A glutamate projects from a helix of the target, a DUF1828 domain-containing protein from Barnesiella, placing a negative charge beside a phenylalanine and a run of leucines. The binder that meets this mixed surface is a nanobody (VHH) of 126 residues. All structures and binding outcomes described here are computed rather than measured.

Target sequence: MRTLKQVIIESNDDIELWSSITVWEGPRHELAIQLEFIDHDDHTRDHKITATLDRGEATLLADRLGIAPEAIPQTLFDRYGDTSNTSVPSGVEALFEEILNFILDHGARYRLIRE

Starting nanobody: QVQLVESGGGSVQAGGSLRLSCAASGNTDDIQVMGWFRQAPGKEREGVAALSLVLGRPYYADSVKGRFTVSLDNAKNTVYLQMNSLKPEDTALYYCAAALRGRSDLYLDPSGYDYWGQGTQVTVSA

The predicted pose of the binder on its target:
Amino acid sequence: MRTLKQVIIESNDDIELWSSITVWEGPRHELAIQLEFIDHDDHTRDHKITATLDRGEATLLADRLGIAPEAIPQTLFDRYGDTSNTSVPSGVEALFEEILNFILDHGARYRLIRE
Amino acid sequence: QVQLVESGGGSVQAGGSLRLSCAASGNTDDIQVMGWFRQAPGKEREGVAALSLVLGRPYYADSVKGRFTVSLDNAKNTVYLQMNSLKPEDTALYYCAAALRGRSDLYLDPSGYDYWGQGTQVTVSA
């Protein structure tokens, strides 16, 4: 059984603006990293940005990291998930960029989907 | 490889407006940040505005906040800099730049950018 990993960054306690990052392995062994943004004062601003590595790219990343592909979600959580319990949306967004840069710096590629 | 072509520069009197355009071509899918920089004679190149294409978030130098707006036309692969309430100190050669890596602390720093246009002159008369 494959374990699905998720990384969640909590928003600050004023709750108008919320953002999170989640990471999982899809059913075709793709790696997905998703930024979600919610504006509780104006839900027309809500959106998701998903970076997806297909199976080949996820395997390449795992090889460069010296790990099994299914360990990528936990590895990203261990590297980036240890933040203070007070996160603002802009800090979550900067972390999303940092994760994408890490992937590119290891020679893997992703496609972005915005919703 | 990415090519950047600026247009829209010119001369205007103080208080006027101009809109700069930067058309990107080539492997534009890899671009994460578009930035605008300027260089006046005898001064260092400075960051003016940046737009994260990943996040859709703009950044501005303090000297232009409230006067300049950066935006993207998704259909045309073109980023714009709308410059309002222009002052003589805005006179400079304006450059468009593109980055393959987004780092928020480098959005207004030239060292964060991989590709550059040739520049378009903006001249603001008193």
């Amino acid at each position: 059984m494959r374990t699905l990993k998720q990384v969640i960054i909590e928003s600050n306690d004023d709750i108008e603006l919320w953002s999170s990052i989640t990471v999982w392995e899809g059913p075709r062994h793709e790696l997905a990293i998703q930024l979600e943004f919610i504006d509780h004062d104006d839900h027309t601003r809500d959106h998701k940005i998903t970076a997806t590595l297909d199976r080949g790219e996820a395997t390449l990343l795992a090889d460069r990291l010296g790990i099994a592909p299914e360990a990528i979600p936990q590895t990203l959580f261990d590297r980036y998930g240890d933040t203070s319990n007070t996160s603002v949306p802009s800090g979550v967004e900067a972390l999303f960029e940092e994760i994408l840069n890490f992937i590119l710096d290891h020679g893997a590629r992703y496609r972005l989907i915005r919703e | 490889q990415v090519q950047l072509v600026e247009s829209g520069g010119g001369s205007v009197q103080a208080g006027g407006s101009l809109r700069l355009s930067c058309a990107a071509s080539g492997n534009t899918d890899d671009i994460q940040v578009m930035g605008w920089f300027r260089q006046a004679p005898g001064k260092e190149r400075e960051g003016v505005a940046a737009l994260s294409l990943v996040l859709g978030r703009p950044y501005y130098a303090d000297s232009v906040k409230g006067r300049f707006t950066v935006s993207l036309d998704n259909a045309k692969n073109t980023v714009y800099l709308q410059m309002n309430s222009l002052k003589p100190e805005d006179t400079a050669l304006y450059y468009c730049a593109a980055a393959l890596r987004g780092r928020s602390d480098l959005y207004l720093d030239p060292s964060g950018y991989d590709y550059w246009g040739q520049g378009t002159q903006v001249t603001v008369s008193a």

Numbering runs sequentially along each chain and follows no antibody scheme. The glutamate is target E97, and all three binding loops of the nanobody gather on the surrounding surface. In CDR1, D30 forms a salt bridge with target R109, and Q32 hydrogen-bonds to target Y110. In CDR2, L53, V54, L55 and R57 reach across helix and strand. In CDR3, R101, G102 and Y107 meet the helix. Each round mutates the baseline, meaning the best design so far.

## Round 1: V54D and R101K

Binder V54, in CDR2, rests against target F96 and L112. Binder R101, in CDR3, lies along target N101 and L104 and forms a salt bridge with D105. For binding to the target, V54D with R101K is predicted to be very harmful, and the baseline stays.

The variant cannot be placed reliably on the target. Aspartate probably suits the hydrophobic patch poorly, and lysine may not reproduce arginine's reach, but their effects cannot be separated.

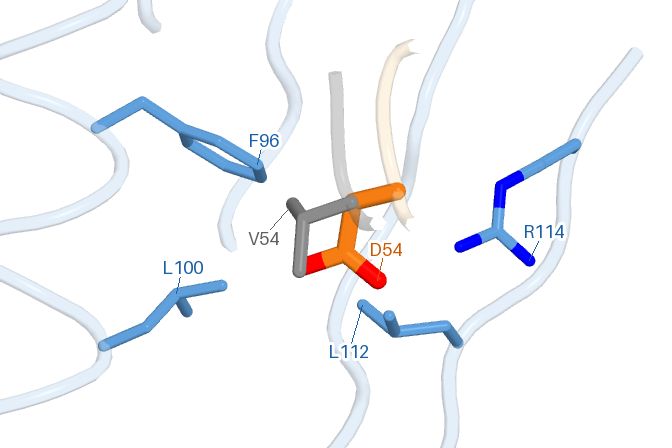
V54D, laid onto the earlier design's pose near target F96, L100, L112 and R114, with the old side chain gray, the new one orange and target residues blue. Only one of the repeated predictions is pictured each time, with dashes for its possible hydrogen bonds; a bond that most other predictions lack is treated as absent in the text.

## Round 2: V54E

V54E alone replaces the valine that touches target F96 and L112. The variant is predicted to bind less strongly than the baseline and is set aside.

The new glutamate touches target L100 and L112, hydrogen-bonds to Y110 and makes a backbone hydrogen bond with R114. However, it loses target F96 and brings its charge close to E97. Repulsion and a poorer hydrophobic fit probably outweigh the added bonds.

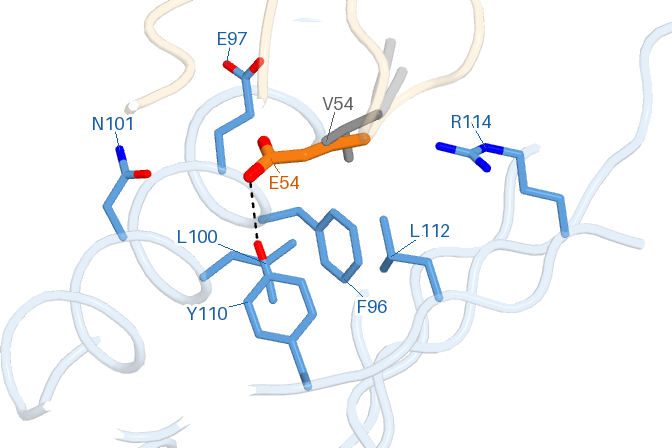
V54E among target F96, E97, L100, N101, Y110, L112 and R114.

## Round 3: M34V

M34V shortens a CDR1 residue that has no lasting contact with the target. The computed consequence for complex formation is a gain, and the mutation enters the baseline.

Valine makes no lasting contact either. An effect on loop shape is conceivable, but the contacts do not explain the result.

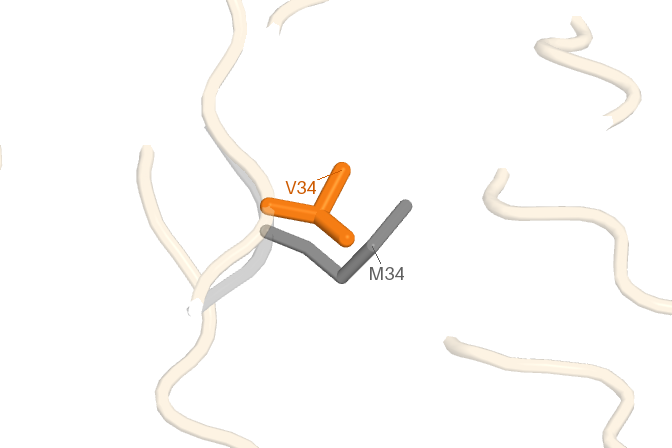
M34V, with no target residue close enough to be drawn.

## Round 4: Q32R and G102A

Binder Q32, in CDR1, hydrogen-bonds to target Y110, while G102, in CDR3, makes a backbone hydrogen bond with target N101. In terms of predicted binding, Q32R with G102A is an improvement over the baseline. Both are carried forward alongside M34V.

Both hydrogen bonds survive. The arginine now also leans on target L104 and the alanine on target E97, although binder V54 loses touch with target L112. The added packing may explain the gain, and alanine may stiffen the loop, but neither mutation can be credited alone.

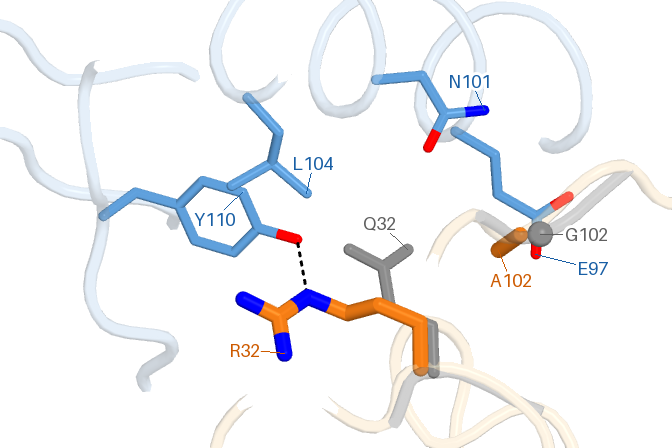
Q32R and G102A with target E97, N101, L104 and Y110.

## Round 5: A102S and S104H

Consider A102S with S104H, both in CDR3. The alanine touches target E97 and has a backbone hydrogen bond with N101, and binder S104 has one with target E97. Relative to the baseline, predicted affinity is neither raised nor lowered, so neither is kept.

The old contacts remain, each new residue adds a hydrogen bond to target E97, and the histidine reaches target A94. Such bonds may only repay the cost of displacing water from the polar groups.

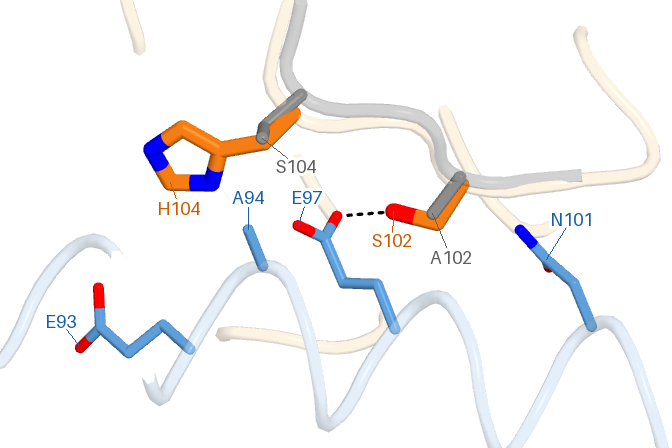
A102S and S104H with target E93, A94, E97 and N101.

## Round 6: T28I

T28I makes a CDR1 position more hydrophobic, replacing a threonine that does not consistently touch the target. For binding, the mutation is predicted to be inconsequential, and T28 stays. Isoleucine finds no regular partner either, which probably accounts for the tolerance.

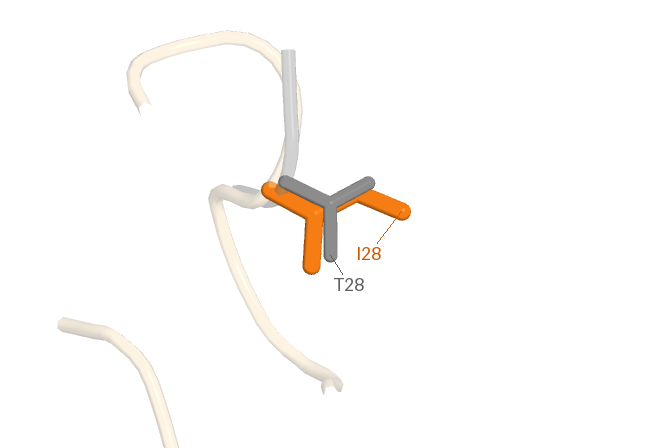
T28I, with no target residue near enough to show.

## Round 7: V34M

V34M restores the original methionine in CDR1, where valine makes no persistent target contact. The variant is expected to bind about as strongly as the baseline, which retains V34.

Methionine again stays out of the interface. Since reversing round 3 has no evident cost, valine's advantage may depend on the surrounding sequence, which now includes R32 and A102, or may be less firm than it first appeared.

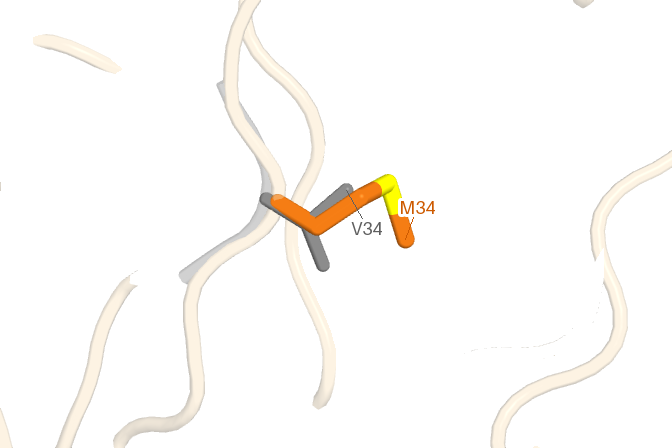
V34M, with no target residue within drawing range.

## Round 8: P58T

P58T replaces a CDR2 proline that lacks a stable target contact. The modelled consequence for complex formation is essentially no difference, and the baseline is unchanged. Threonine also lacks such a contact, and the result suggests that the loop can do without proline's rigidity.

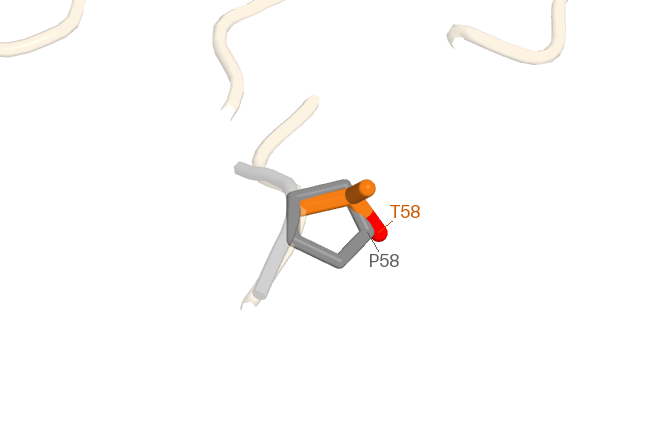
P58T, with no target residue close enough to appear.

## Round 9: R32S and L55Y

Binder R32 touches target L104 and hydrogen-bonds to Y110, while binder L55, in CDR2, sits against target E93 and E97. In terms of predicted binding, R32S with L55Y is a large step backward, and the pair is discarded.

No dependable model of the complex emerges. Serine may be too short to keep arginine's contacts, and tyrosine may crowd the helix; either or both could be responsible.

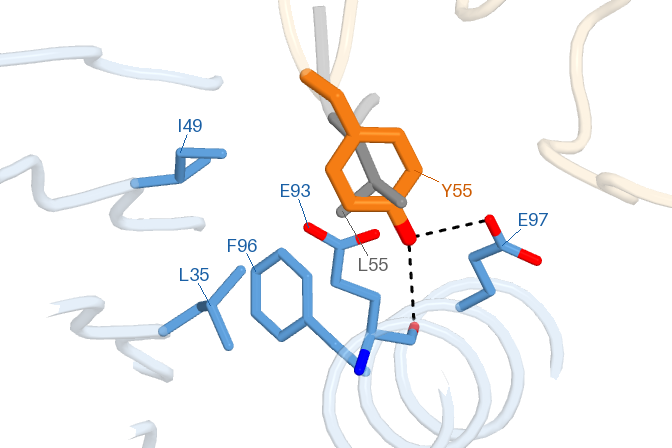
L55Y with target L35, I49, E93, F96 and E97.

## Round 10: R32D

Consider R32D, which shortens the side chain meeting target L104 and Y110 and reverses its charge. Predicted affinity is sharply lowered, so R32 stays.

Aspartate still hydrogen-bonds to target Y110 but loses L104, and the nanobody shifts. New contacts join binder V54, Y59 and R103 to target L112, E97 and N101, respectively. Meanwhile binder R57 loses its salt bridge with target E93, and binder R101 loses both target N101 and its bridge to D105. The damage probably reflects this wider rearrangement as well as the local change.

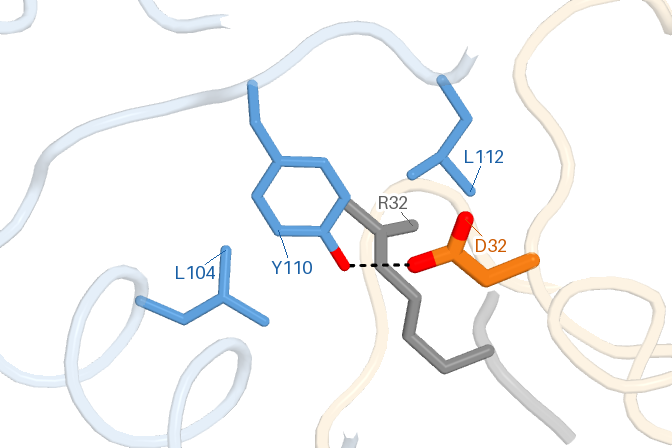
R32D with target L104, Y110 and L112.

## Round 11: R101G

R101G removes the CDR3 side chain that lies along target N101 and L104 and pairs with D105. For binding to the target, this is predicted to be very harmful, and it is not kept.

Glycine only grazes target N101 and L104 and cannot form the salt bridge. Binder S104 also loses its bond to target E97. Binder R32 engages target Y110 more closely and binder R103 reaches target N101, but these contacts apparently cannot replace arginine's combination of length and charge.

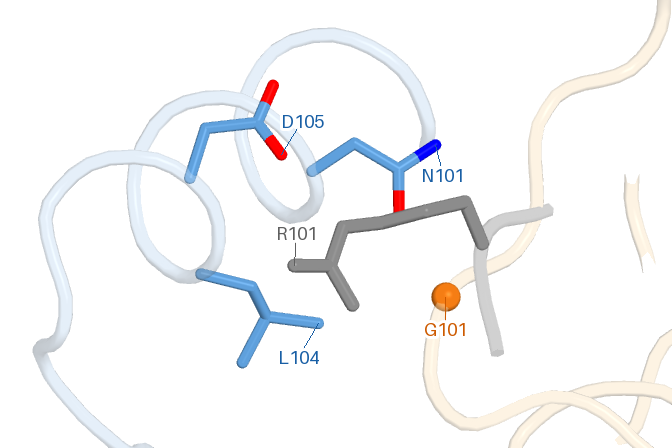
R101G with target N101, L104 and D105.

## Round 12: L55I

L55I moves the branch point of the CDR2 side chain resting on target E93 and E97. The variant is predicted to bind about as strongly as the baseline, and L55 remains.

Isoleucine keeps both contacts and adds target I49, while binder S104 loses its bond to target E97. The position appears to accept either shape at this size and hydrophobicity.

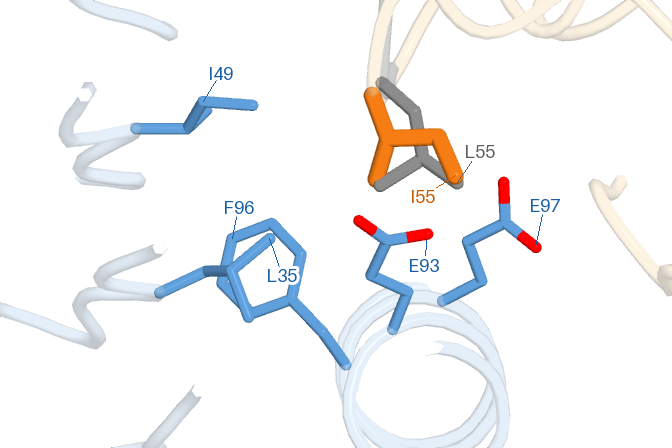
L55I with target L35, I49, E93, F96 and E97.

## Round 13: R57G and R101P

Binder R57 forms a salt bridge with target E93, and binder R101 forms one with target D105 while touching N101 and L104. The computed consequence of R57G with R101P for complex formation is a large loss, and the baseline stands.

The variant has no well-defined placement. Removing salt bridges at both ends of the helical site is a plausible cause, and proline may also distort CDR3. The contribution of R57 alone remains unknown.

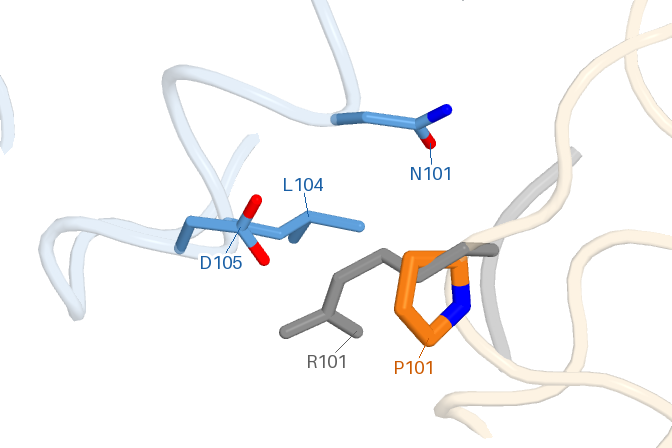
R101P, laid onto the earlier design's pose, with target N101, L104 and D105.

## Round 14: L53W and R101Y

Binder L53, in CDR2, makes a backbone hydrogen bond with target R114, and binder R101 spans target N101, L104 and D105. In terms of predicted binding, L53W with R101Y is a major step backward, and neither is retained.

Tryptophan preserves the backbone bond, and tyrosine touches target N101 and L104 while hydrogen-bonding to D105. A neutral hydrogen bond may be a poor substitute for the salt bridge, in keeping with round 11, although tryptophan's bulk could also contribute.

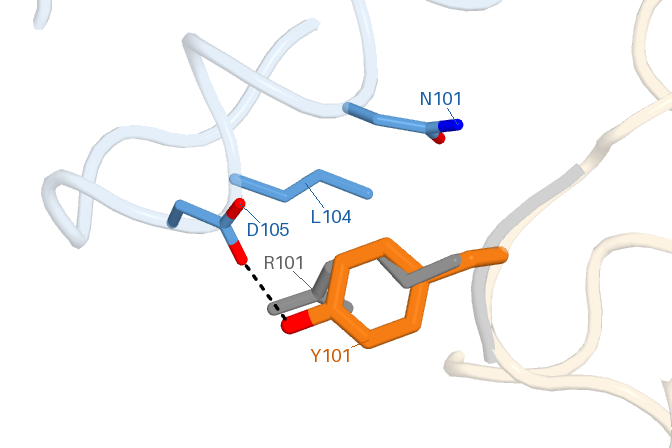
R101Y with target N101, L104 and D105.

## Round 15: V54Y and S104R

Consider V54Y with S104R. The valine touches target F96 and has a backbone hydrogen bond with R114, and the serine has one with target E97. Relative to the baseline, expected affinity is greatly lowered, and the pair is dropped.

The modelled complex is too uncertain to assign contacts. Both replacements are much larger, so crowding is plausible, but it cannot be traced to one position.

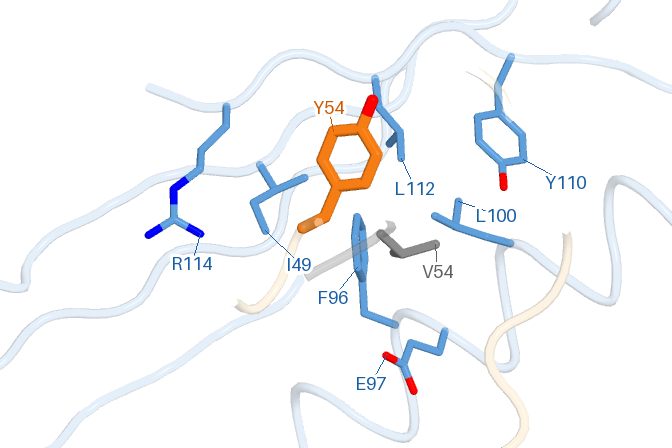
V54Y among target I49, F96, E97, L100, Y110, L112 and R114.

## Round 16: A102Y

A102Y puts an aromatic ring where the CDR3 alanine meets target E97 and N101. For binding to the target, the mutation is predicted to be very harmful, so alanine stays.

Tyrosine keeps those contacts and adds target L100, and binder V54 gains target L100 and L112. However, binder R101 leaves target L104, and binder S104 loses its bond to target E97. The ring probably finds room by displacing its CDR3 neighbours.

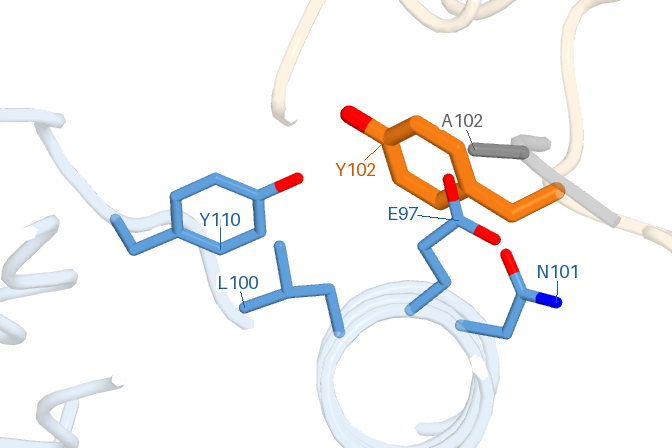
A102Y with target E97, L100, N101 and Y110.

## Round 17: Y107G

Y107G removes the CDR3 side chain that hydrogen-bonds to target E97. The variant is predicted to bind far less strongly than the baseline and is set aside.

Glycine has no lasting target contact. Binder R101 loses target L104 and binder S104 loses its bond to target E97, although binder R32 settles against target Y110 and L112. These scattered changes suggest that tyrosine supports the loop's shape in addition to supplying a hydrogen bond.

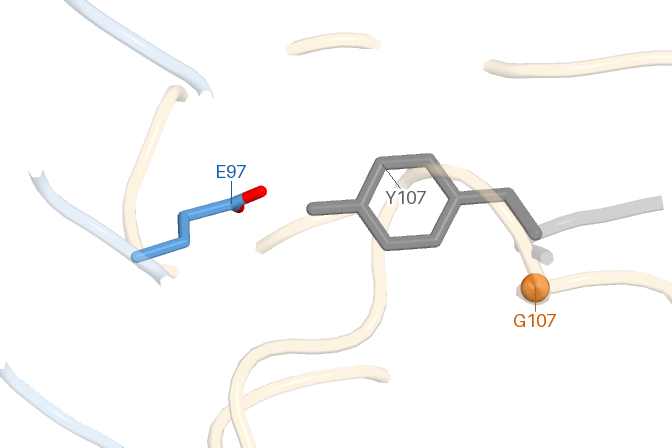
Y107G with target E97.

## Round 18: A102H

A102H introduces a polar ring in place of the alanine beside target E97 and N101. The computed consequence for complex formation is a large loss, and the baseline is unchanged.

Histidine keeps alanine's contacts, hydrogen-bonds to target E97 and presses against N101. As with tyrosine, binder V54 gains target L100 and L112, while binder S104 loses its bond to target E97. That bond also disappears without penalty in round 12, so its loss is an insufficient explanation. Size is the likelier cause, since both rings fare badly while serine, paired with S104H, is tolerated.

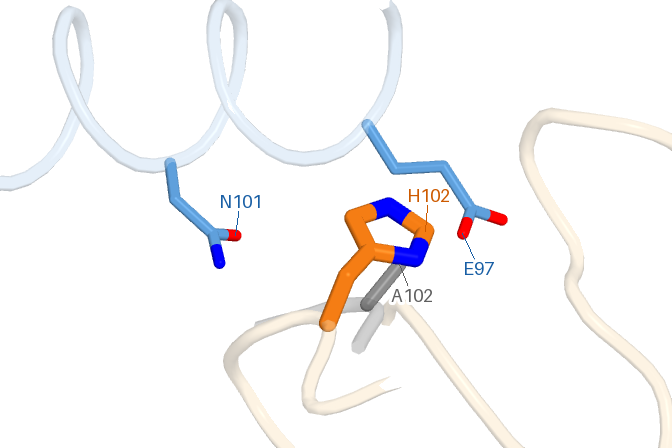
A102H with target E97 and N101.

## The resulting design

The best design overall comes from round 4 and carries Q32R, M34V and G102A. It is predicted to bind far better than the starting nanobody, and its interface is modelled with confidence.

Final nanobody: QVQLVESGGGSVQAGGSLRLSCAASGNTDDIRVVGWFRQAPGKEREGVAALSLVLGRPYYADSVKGRFTVSLDNAKNTVYLQMNSLKPEDTALYYCAAALRARSDLYLDPSGYDYWGQGTQVTVSA

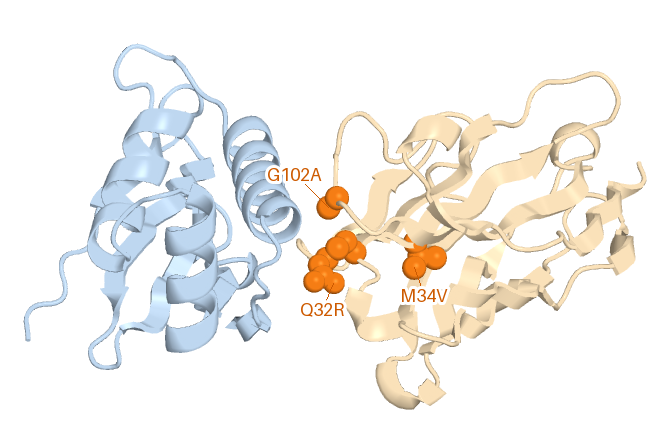
The whole final complex, with the target pale blue, the binder pale orange and the side chains changed by Q32R, M34V and G102A as orange spheres.

The predictions favor a binder that meets the acidic helix with long, positive side chains and covers the adjacent hydrophobic surface with compact ones. The clearest support is for binder R101 against target L104 and D105, binder R32 against target L104 and Y110, and binder Y107 bonded to target E97. Binder R57 pairs with target E93, though it is never tested alone. Elsewhere in the binder, the predictions favor valine at 54, leucine or isoleucine at 55 and a small residue such as alanine at 102. Positions 28 and 58 tolerate the mutations tried, and the preference for valine at 34 is uncertain.

The predictions argue against negative charge at binder positions 32 and 54, rings at 102, and removal of the side chains at 101 or 107. They favor preserving the salt bridges and the close fit of CDR3 over adding contacts that disturb them.